User: The target is a DUF5615 domain-containing protein from a Thermoproteota archaeon.

Target sequence: MILVECYPDKKLVETMGFKALHSRGKGRAIAGVRREKSGSCVCLVDLDFESSLDNYVKGQVVNRKRISDLGIRVLCLSHGIVIALENNLEEFIIASAREAGVSLGKYNLSNDPASLHSQITGMNVPNRFIELLNDLNEKSRRMKALREILERAERGECPADA

Starting binder sequence: NNSGKMSKKEFVELMQEMAEYAAMYKEAKEKGSPYAKLIRSVLSDSFEDFVEALEQDPSKRSDPRAQETYRRMQKILA

Co-folded model of the target and the binder:
């Protein structure tokens, strides 16, 4: 079960085989992880900017890792795990497609982050975006790594640990 | 958004999402899932947004779907 910030993130993790809960914003996604003491609660959020997570995690970080070549940040908290995409979902998807040689134009989607955001925002995420995600899940090193990170996190393993 | 009047589209989406999470919560409780408390917490947060939307907009309070949603959520979260 993964807490997500936005509906497109919900679709992303669902295409990877996870169940997801949309938490209506970064703050609620992280607060949900921090409140759940089962030790297996995970959220996926946009980084936005370098320091944007600090206020939400409130100094509870016990380990962290920046995986710069994948655009992924891992913050393991006392209770739960925060996974952040650099700098947002749209940029992560565009970078994943570029890496894999997949054209967003094939799916009638923009390779400009702001334009892509406007195409995929809202509860009714377009099928063409889901098709892109399925293509990337098969072809992109970034997407495969994200799935493995989320699998480890959902098992209660800190992905920042070696 | 925490403060403004929610659009009609956003309000319908919120009600649809709450119905989905209510069903997930009932199933999780029935199966003894360790995620039941988490799902309830997310549903409760959405219900708070829903109640605030009703407080801000009289036209939403008269919507039969909203009235039914309110009754169902009060029962589920009791």
């Amino acid at each position: 079960m993964i807490l997500v910030e936005c509906y497109p993130d919900k679709k992303l993790v669902e295409t990877m085989g996870f169940k997801a809960l949309h938490s209506r914003g970064k703050g609620r996604a992280i607060a949900g992880v921090r409140r759940e003491k089962s030790g297996s609660c995970v959220c996926l959020v946009d980084l936005d900017f370098e320091s944007s997570l600090d206020n939400y995690v409130k100094g509870q970080v016990v380990n962290r890792k920046r995986i710069s070549d994948l655009g992924i940040r891992v913050l393991c908290l006392s209770h739960g795990i925060v996974i952040a995409l650099e700098n947002n979902l749209e940029e992560f998807i565009i970078a994943s497609a570029r890496e894999a040689g997949v054209s967003l134009g094939k799916y009638n989607l923009s390779n400009d982050p702001a334009s892509l955001h406007s195409q995929i925002t809202g509860m009714n995420v377009p099928n063409r975006f889901i098709e892109l995600l399925n293509d990337l899940n098969e072809k992109s090193r970034r997407m495969k790594a994200l799935r493995e990170i989320l699998e480890r996190a959902e098992r209660g393993e800190c992905p920042a640990d070696a | 958004n925490n403060s403004g009047k929610m659009s009609k589209k956003e309000f319908v989406e919120l009600m649809q999402e709450m119905a989905e999470y209510a069903a997930m919560y009932k199933e999780a409780k029935e199966k003894g899932s360790p995620y039941a408390k988490l799902i309830r917490s997310v549903l409760s947060d959405s219900f708070e947004d829903f109640v605030e939307a009703l407080e801000q907009d009289p036209s939403k309070r008269s919507d039969p779907r909203a009235q039914e949603t309110y009754r169902r959520m009060q029962k589920i979260l009791a």

Reply: Every structure and every outcome discussed here is a computational prediction, not a measurement.

User: In the first round, what do L14E, Y21W and D49Q do to the binder?

Reply: They are predicted to be very harmful, so the starting design remains the incumbent. In it, binder L14 touches target R24, binder Y21 rests on target L21 and hydrogen-bonds to the target's H22 backbone, and binder D49 forms salt bridges with target R24 and R28. The variant has no reliable pose, and no replacement can be singled out.

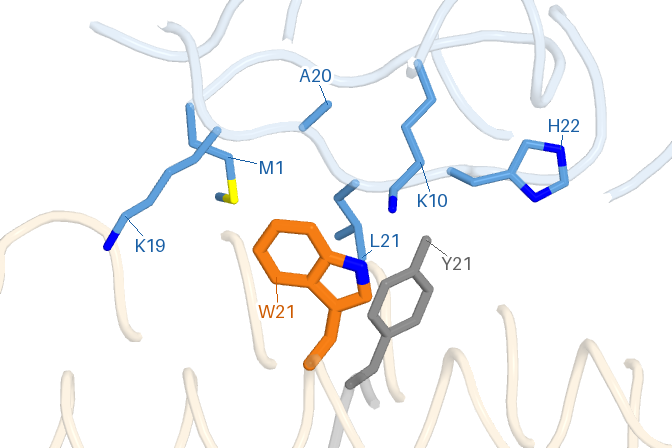
Y21W near target L21 and H22, with the old side chain gray, the new one orange and target residues blue. In every panel, a dashed line is a polar contact in that particular model; the description keeps to bonds found in a majority of the models.

User: What about K37E with L38W?

Reply: The predicted effect is strongly negative, with no dependable placement on the target. Binder K37 only grazes target E36, but binder L38 nestles against target L3, L21 and C41. Tryptophan may be too large there, and glutamate could repel E36.

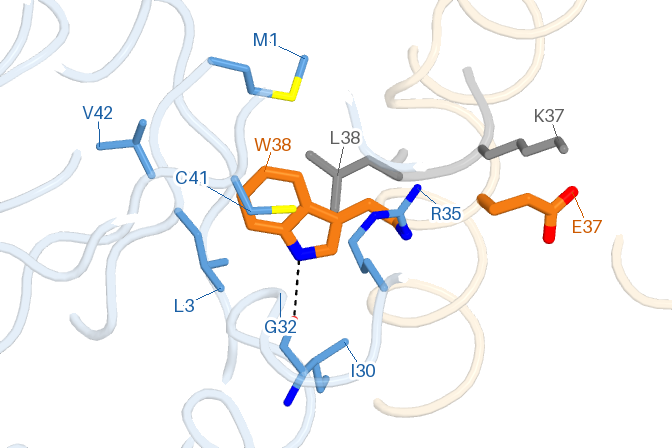
L38W and K37E with target L3, G32, R35 and C41.

User: How do E17H and K37N fare?

Reply: They are predicted to be harmful. Binder E17, on the first helix, hydrogen-bonds to target Y7 and H22. Histidine keeps the Y7 bond but merely touches H22 and R24. Binder N37 makes no lasting contact, and binder M24 and I39 leave target M1. The missing H22 bond is one plausible cause.

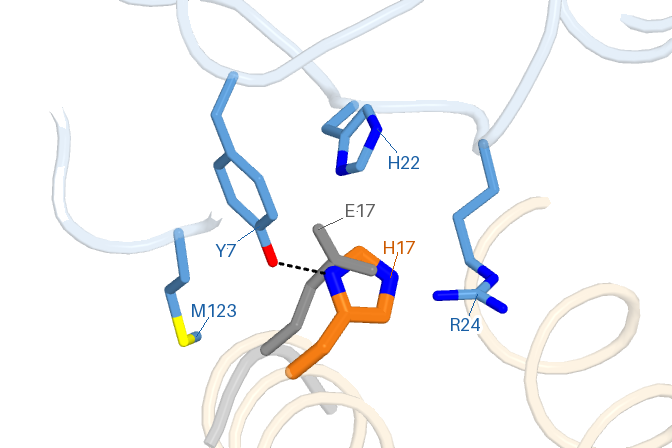
E17H among target Y7, H22 and R24.

User: And L14F, E17D and D49E?

Reply: This set is also predicted to be harmful. Yet binder F14 still touches target R24, binder D17 keeps the hydrogen bonds to target Y7 and H22, and binder E49 still pairs with target R24 and R28. The contacts offer no clear explanation.

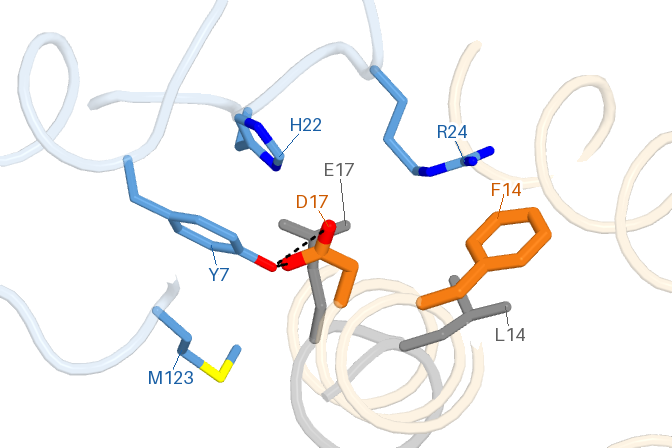
E17D and L14F beside target Y7, H22 and R24.

User: What happens with L14Q, E17K and I39M?

Reply: The predicted effect is severely negative, and no trustworthy pose emerges. Lysine cannot accept hydrogen bonds from target Y7 and H22 as binder E17 can, which may matter. However, the binder's L14, against target R24, and I39, against target M1 and L21, change too.

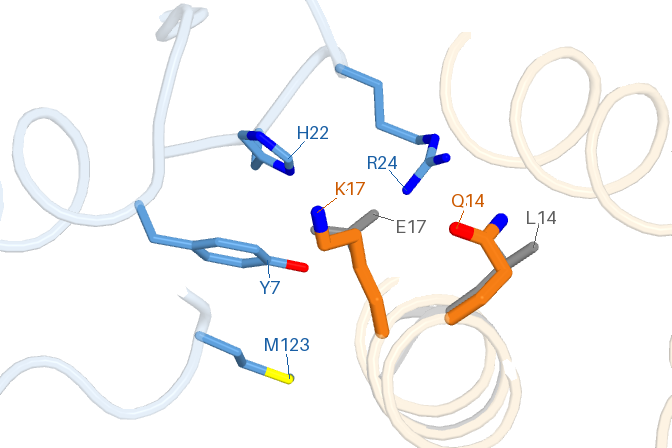
E17K and L14Q near target Y7, H22 and R24, with the variant laid onto the earlier design's pose.

User: Suppose the replacements are E17D, Y21E and S41W.

Reply: Together they are predicted to be very harmful, leaving the binding mode unresolved. Y21E swaps the ring that covers target L21 for a charge, and S41W removes the hydroxyl that bonds to target R35. Either might outweigh the modest shortening at binder position 17.

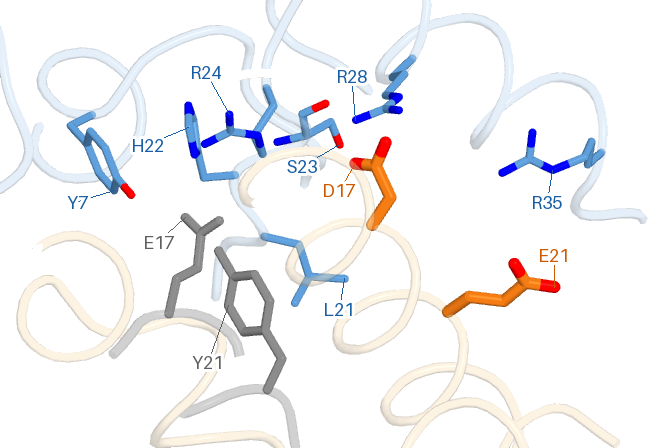
E17D and Y21E near target Y7, L21 and H22, with the variant laid onto the earlier design's pose.

User: What comes of E17R with L38Y?

Reply: A large negative effect is predicted, again without a credible pose. The pair brings a positive charge toward target Y7 and H22 and a big ring toward target L3, L21 and C41. Both echo earlier setbacks, but their shares are unknown.

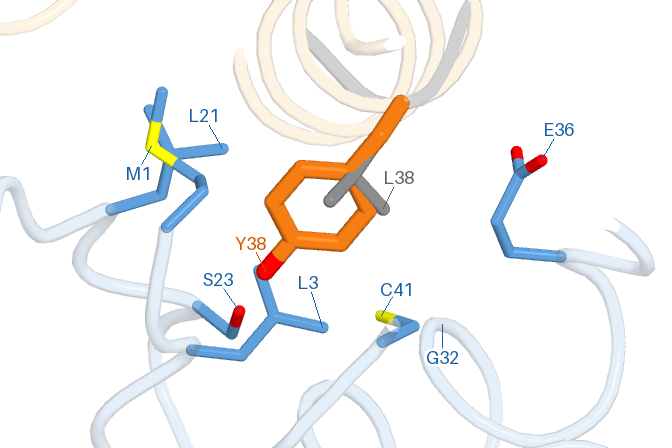
L38Y near target L3, L21 and C41, with the variant laid onto the earlier design's pose.

User: And L38W alone?

Reply: It is predicted to be very harmful by itself, and the binder finds no convincing position. The hydrophobic patch at target L3, L21 and C41 seems to have room for leucine but not for tryptophan. The starting design is still the incumbent.

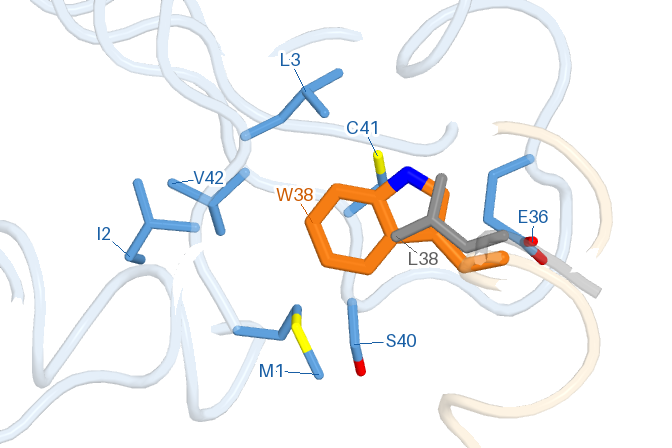
L38W with target M1, L3 and C41.

User: How about E17D with K37R?

Reply: This pair is predicted to be helpful and becomes the incumbent. Binder D17 preserves the hydrogen bonds to target Y7 and H22, while binder R37 turns lysine's glancing contact with target E36 into a salt bridge. Binder E13 also reaches target Y7, although binder E20 comes near the like-charged target E14. The new bridge is a plausible benefit, but neither replacement is tested alone.

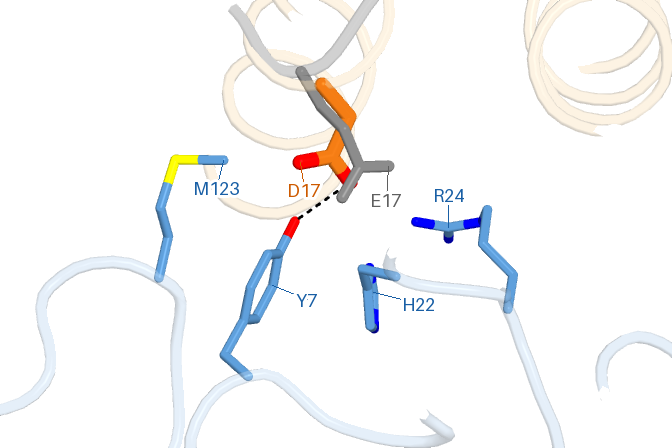
E17D with target Y7, H22 and R24.

User: What does S46H do to that design?

Reply: Its predicted effect is positive, and it joins the incumbent. Binder S46, on the second helix, has no stable target contact. The longer histidine hydrogen-bonds to the target's H22 backbone and leans on target R24, apparently bridging a gap that serine leaves open. Binder E48 also gains a salt bridge with target R28.

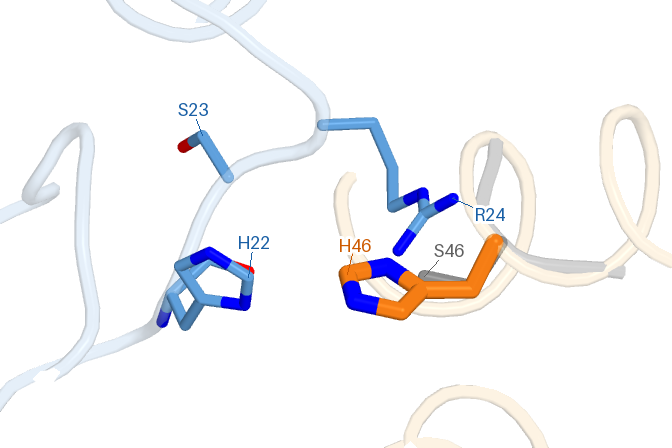
S46H beside target H22, S23 and R24.

User: What about S41W on its own?

Reply: It is predicted to be harmful. Tryptophan lies against target A31, G32 and R35, but gives up serine's hydrogen bond to R35. The salt bridges from binder R37 to target E36 and binder E48 to target R28 also vanish. The added surface apparently does not repay these polar losses.

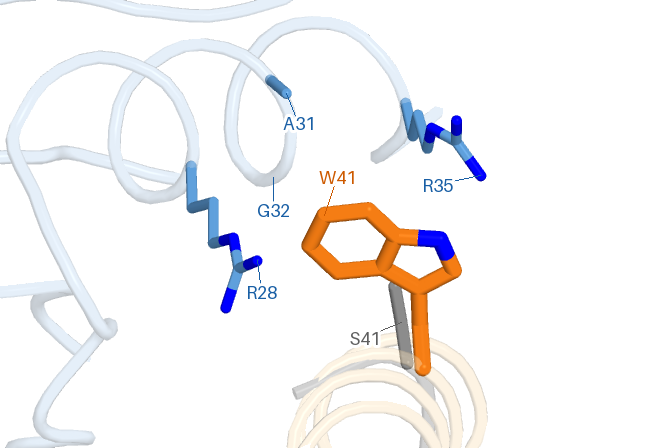
S41W against target A31, G32 and R35.

User: And Y21Q, R37N and I39Y together?

Reply: They are predicted to be harmless but no real gain, so the incumbent stays. Binder Q21 keeps the bond to the target's H22 backbone without tyrosine's packing, binder N37 loses the bridge to target E36, and binder Y39 covers target M1 and L21 as isoleucine does. Elsewhere, binder E20 loses its bridge to target K10, while the backbone of binder P34 bonds to target S38. Gains and losses may cancel.

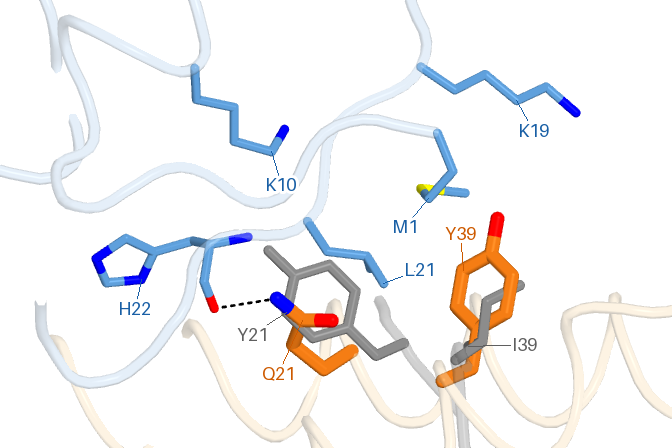
Y21Q and I39Y near target M1, L21 and H22.

User: How does E13W fare?

Reply: The prediction is that it is harmless, with too little change to displace the incumbent. Binder E13 touches target Y7 and M123 and hydrogen-bonds to the M123 backbone. Tryptophan loses that bond but spreads over target Y7, G122 and M123, which perhaps compensates.

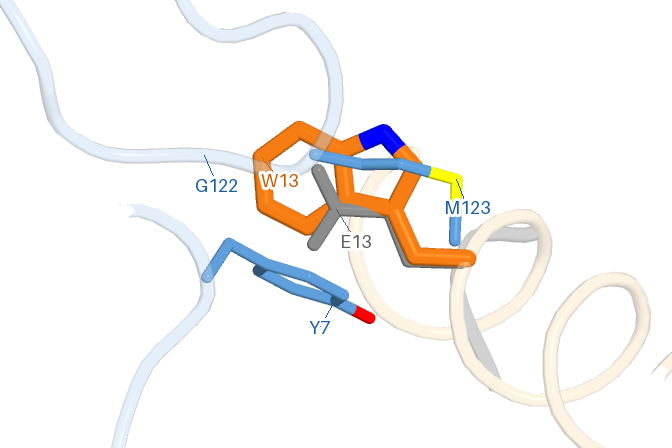
E13W with target Y7, G122 and M123.

User: What about I39L and D45P?

Reply: Their predicted effect is strongly negative. Binder L39 still meets target M1 and L21. Binder D45, however, lies against target R28 and forms a salt bridge with target R35, whereas proline only brushes R28. The links from binder S41 to target R35 and binder E48 to target R28 go too. Proline is the likelier cause, since it removes the charge and can distort a helix.

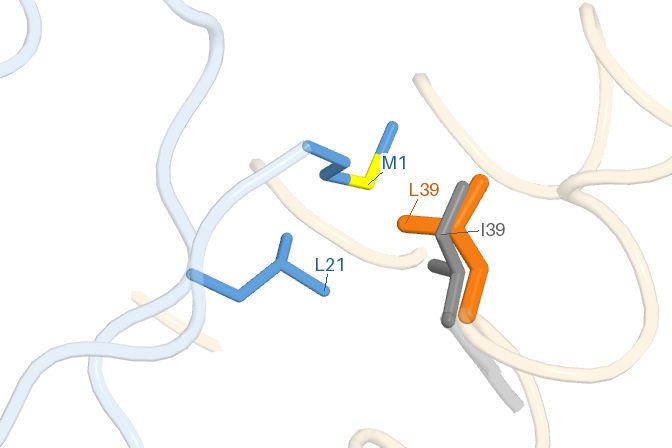
I39L beside target M1 and L21.

User: And Y21F with I39P?

Reply: These are predicted to be very harmful. Binder F21 still rests on target L21 and H22 but has no hydroxyl to bond to the H22 backbone. Binder P39 keeps target M1 and loses target L21, and binder E48 parts from target R28. The missing bond, a disturbed second helix or both could be responsible.

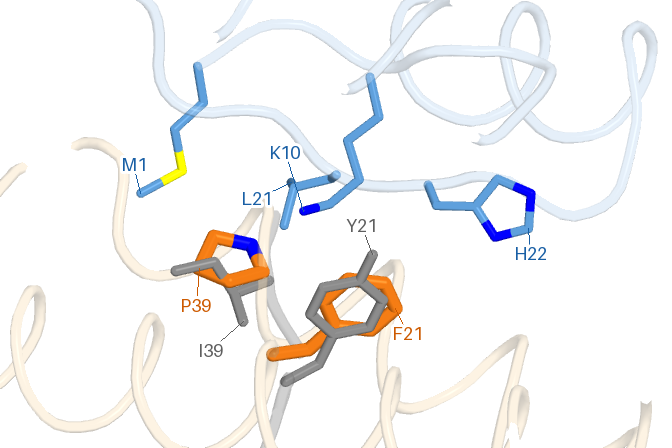
Y21F and I39P with target M1, L21 and H22.

User: What follows from E13F, Q16A and H46Q?

Reply: A sharply negative effect is predicted. Binder F13 touches target M123 but loses its backbone bond and the contact with target Y7. Binder A16 no longer reaches M123 as glutamine does, and binder Q46 only skims target H22 and R24, without histidine's hydrogen bond. The bridges from binder R37 and E48 also disappear, so the damage may be spread over both helices.

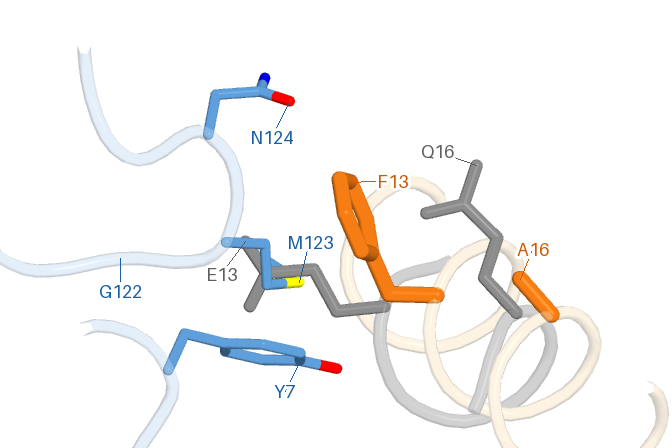
E13F and Q16A near target Y7, G122 and M123.

User: How do Y35I and D45E do?

Reply: The pair is predicted to be very harmful. Binder I35 touches target M1, as tyrosine does. Binder E45 keeps the salt bridge with target R35 but no longer lies against target R28, which also loses binder E48. Side-chain length may matter at position 45, though Y35I could contribute.

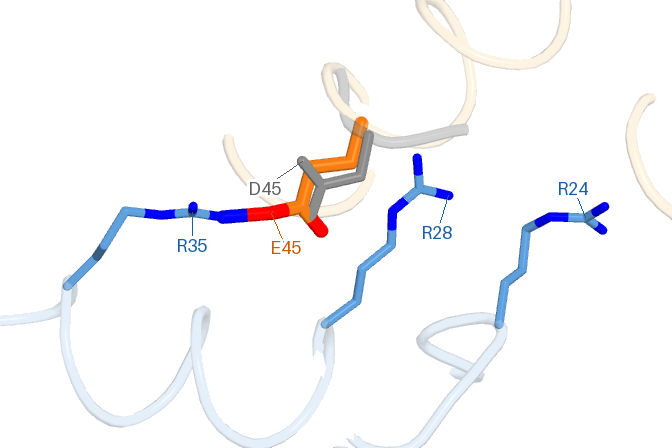
D45E with target R24, R28 and R35.

User: What about L38I, E55K and M73A?

Reply: They are predicted to be helpful, and all three enter the incumbent. Binder I38 keeps leucine's contacts with target L3, L21 and C41 and adds target G32, while binder V42 now reaches target L3. Binder positions 55 and 73 have no persistent target contact before or after. A snugger fit of isoleucine is a reasonable inference, but indirect effects of the other replacements remain possible.

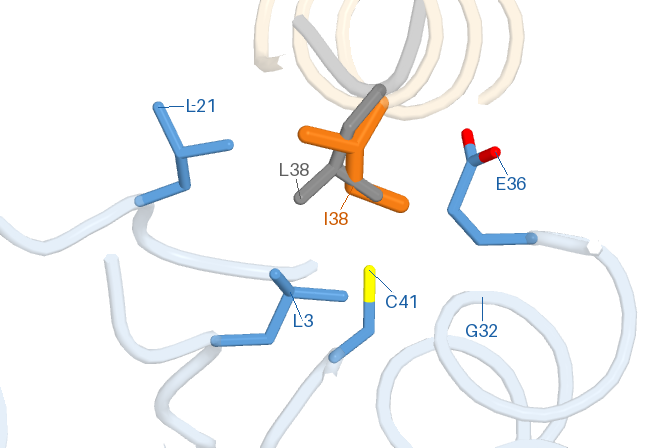
L38I among target L3, L21, G32 and C41.

User: And E13I?

Reply: Its predicted effect is strongly negative, so it is not kept. Isoleucine touches target M123 and N124, losing glutamate's contact with target Y7 and its bond to the M123 backbone. The pose shifts, and binder L14, Q16 and D17 lose their packing against target R24, M123 and Y7, respectively. Since tryptophan is tolerated without that bond, failing to reach Y7 may be the greater problem.

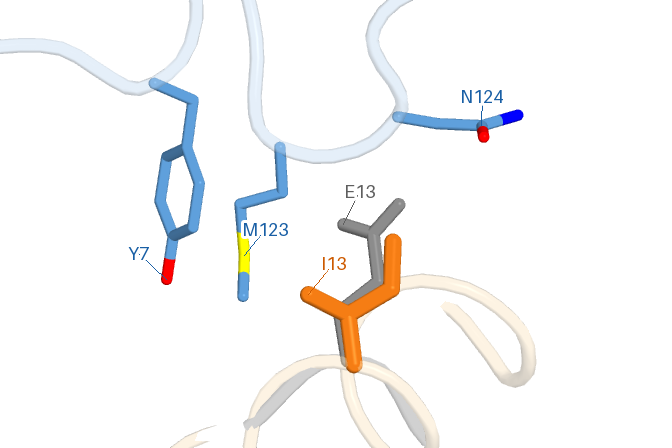
E13I near target Y7, M123 and N124, with the old binder laid onto the new pose.

User: Which design is best overall?

Reply: The one carrying E17D, K37R, L38I, S46H, E55K and M73A. It is predicted to be a large improvement on the start, with a confidently modelled interface.

Final binder sequence: NNSGKMSKKEFVELMQDMAEYAAMYKEAKEKGSPYARIIRSVLSDHFEDFVEALKQDPSKRSDPRAQETYRRAQKILA

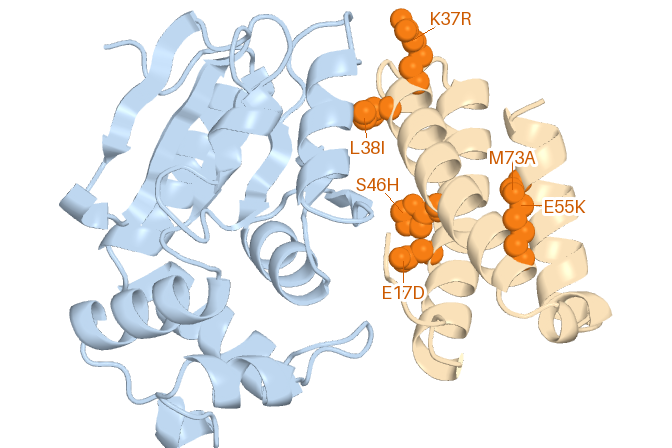
The final complex, with the target pale blue, the binder pale orange and side chains that differ from the start as orange spheres.

User: What does this target want from a binder?

Reply: The predictions favor hydrophobic cover for target M1, L3, L21 and C41, supplied by binder M24, Y35, I38, I39 and V42. Position 38 suits a medium aliphatic side chain, while position 39 tolerates tyrosine in one combination.

Around that patch, they favor hydrogen bonds: a carboxylate at binder position 17 for target Y7 and H22, tyrosine at 21 and histidine at 46 for the target's H22 backbone, and serine at 41 for target R35. Binder position 13 does best with glutamate or tryptophan, both of which span target Y7 and M123.

They also favor complementary charges, with binder D45, E48 and D49 facing target R24, R28 and R35, binder E20 facing target K10, and perhaps binder R37 facing target E36.

On the binder, the predictions argue against tryptophan at 38 or 41 and isoleucine at 13. With less certainty, because other replacements accompany them, they also disfavor tyrosine at 38, positive charge at 17, and proline at 39 or 45 in the second helix.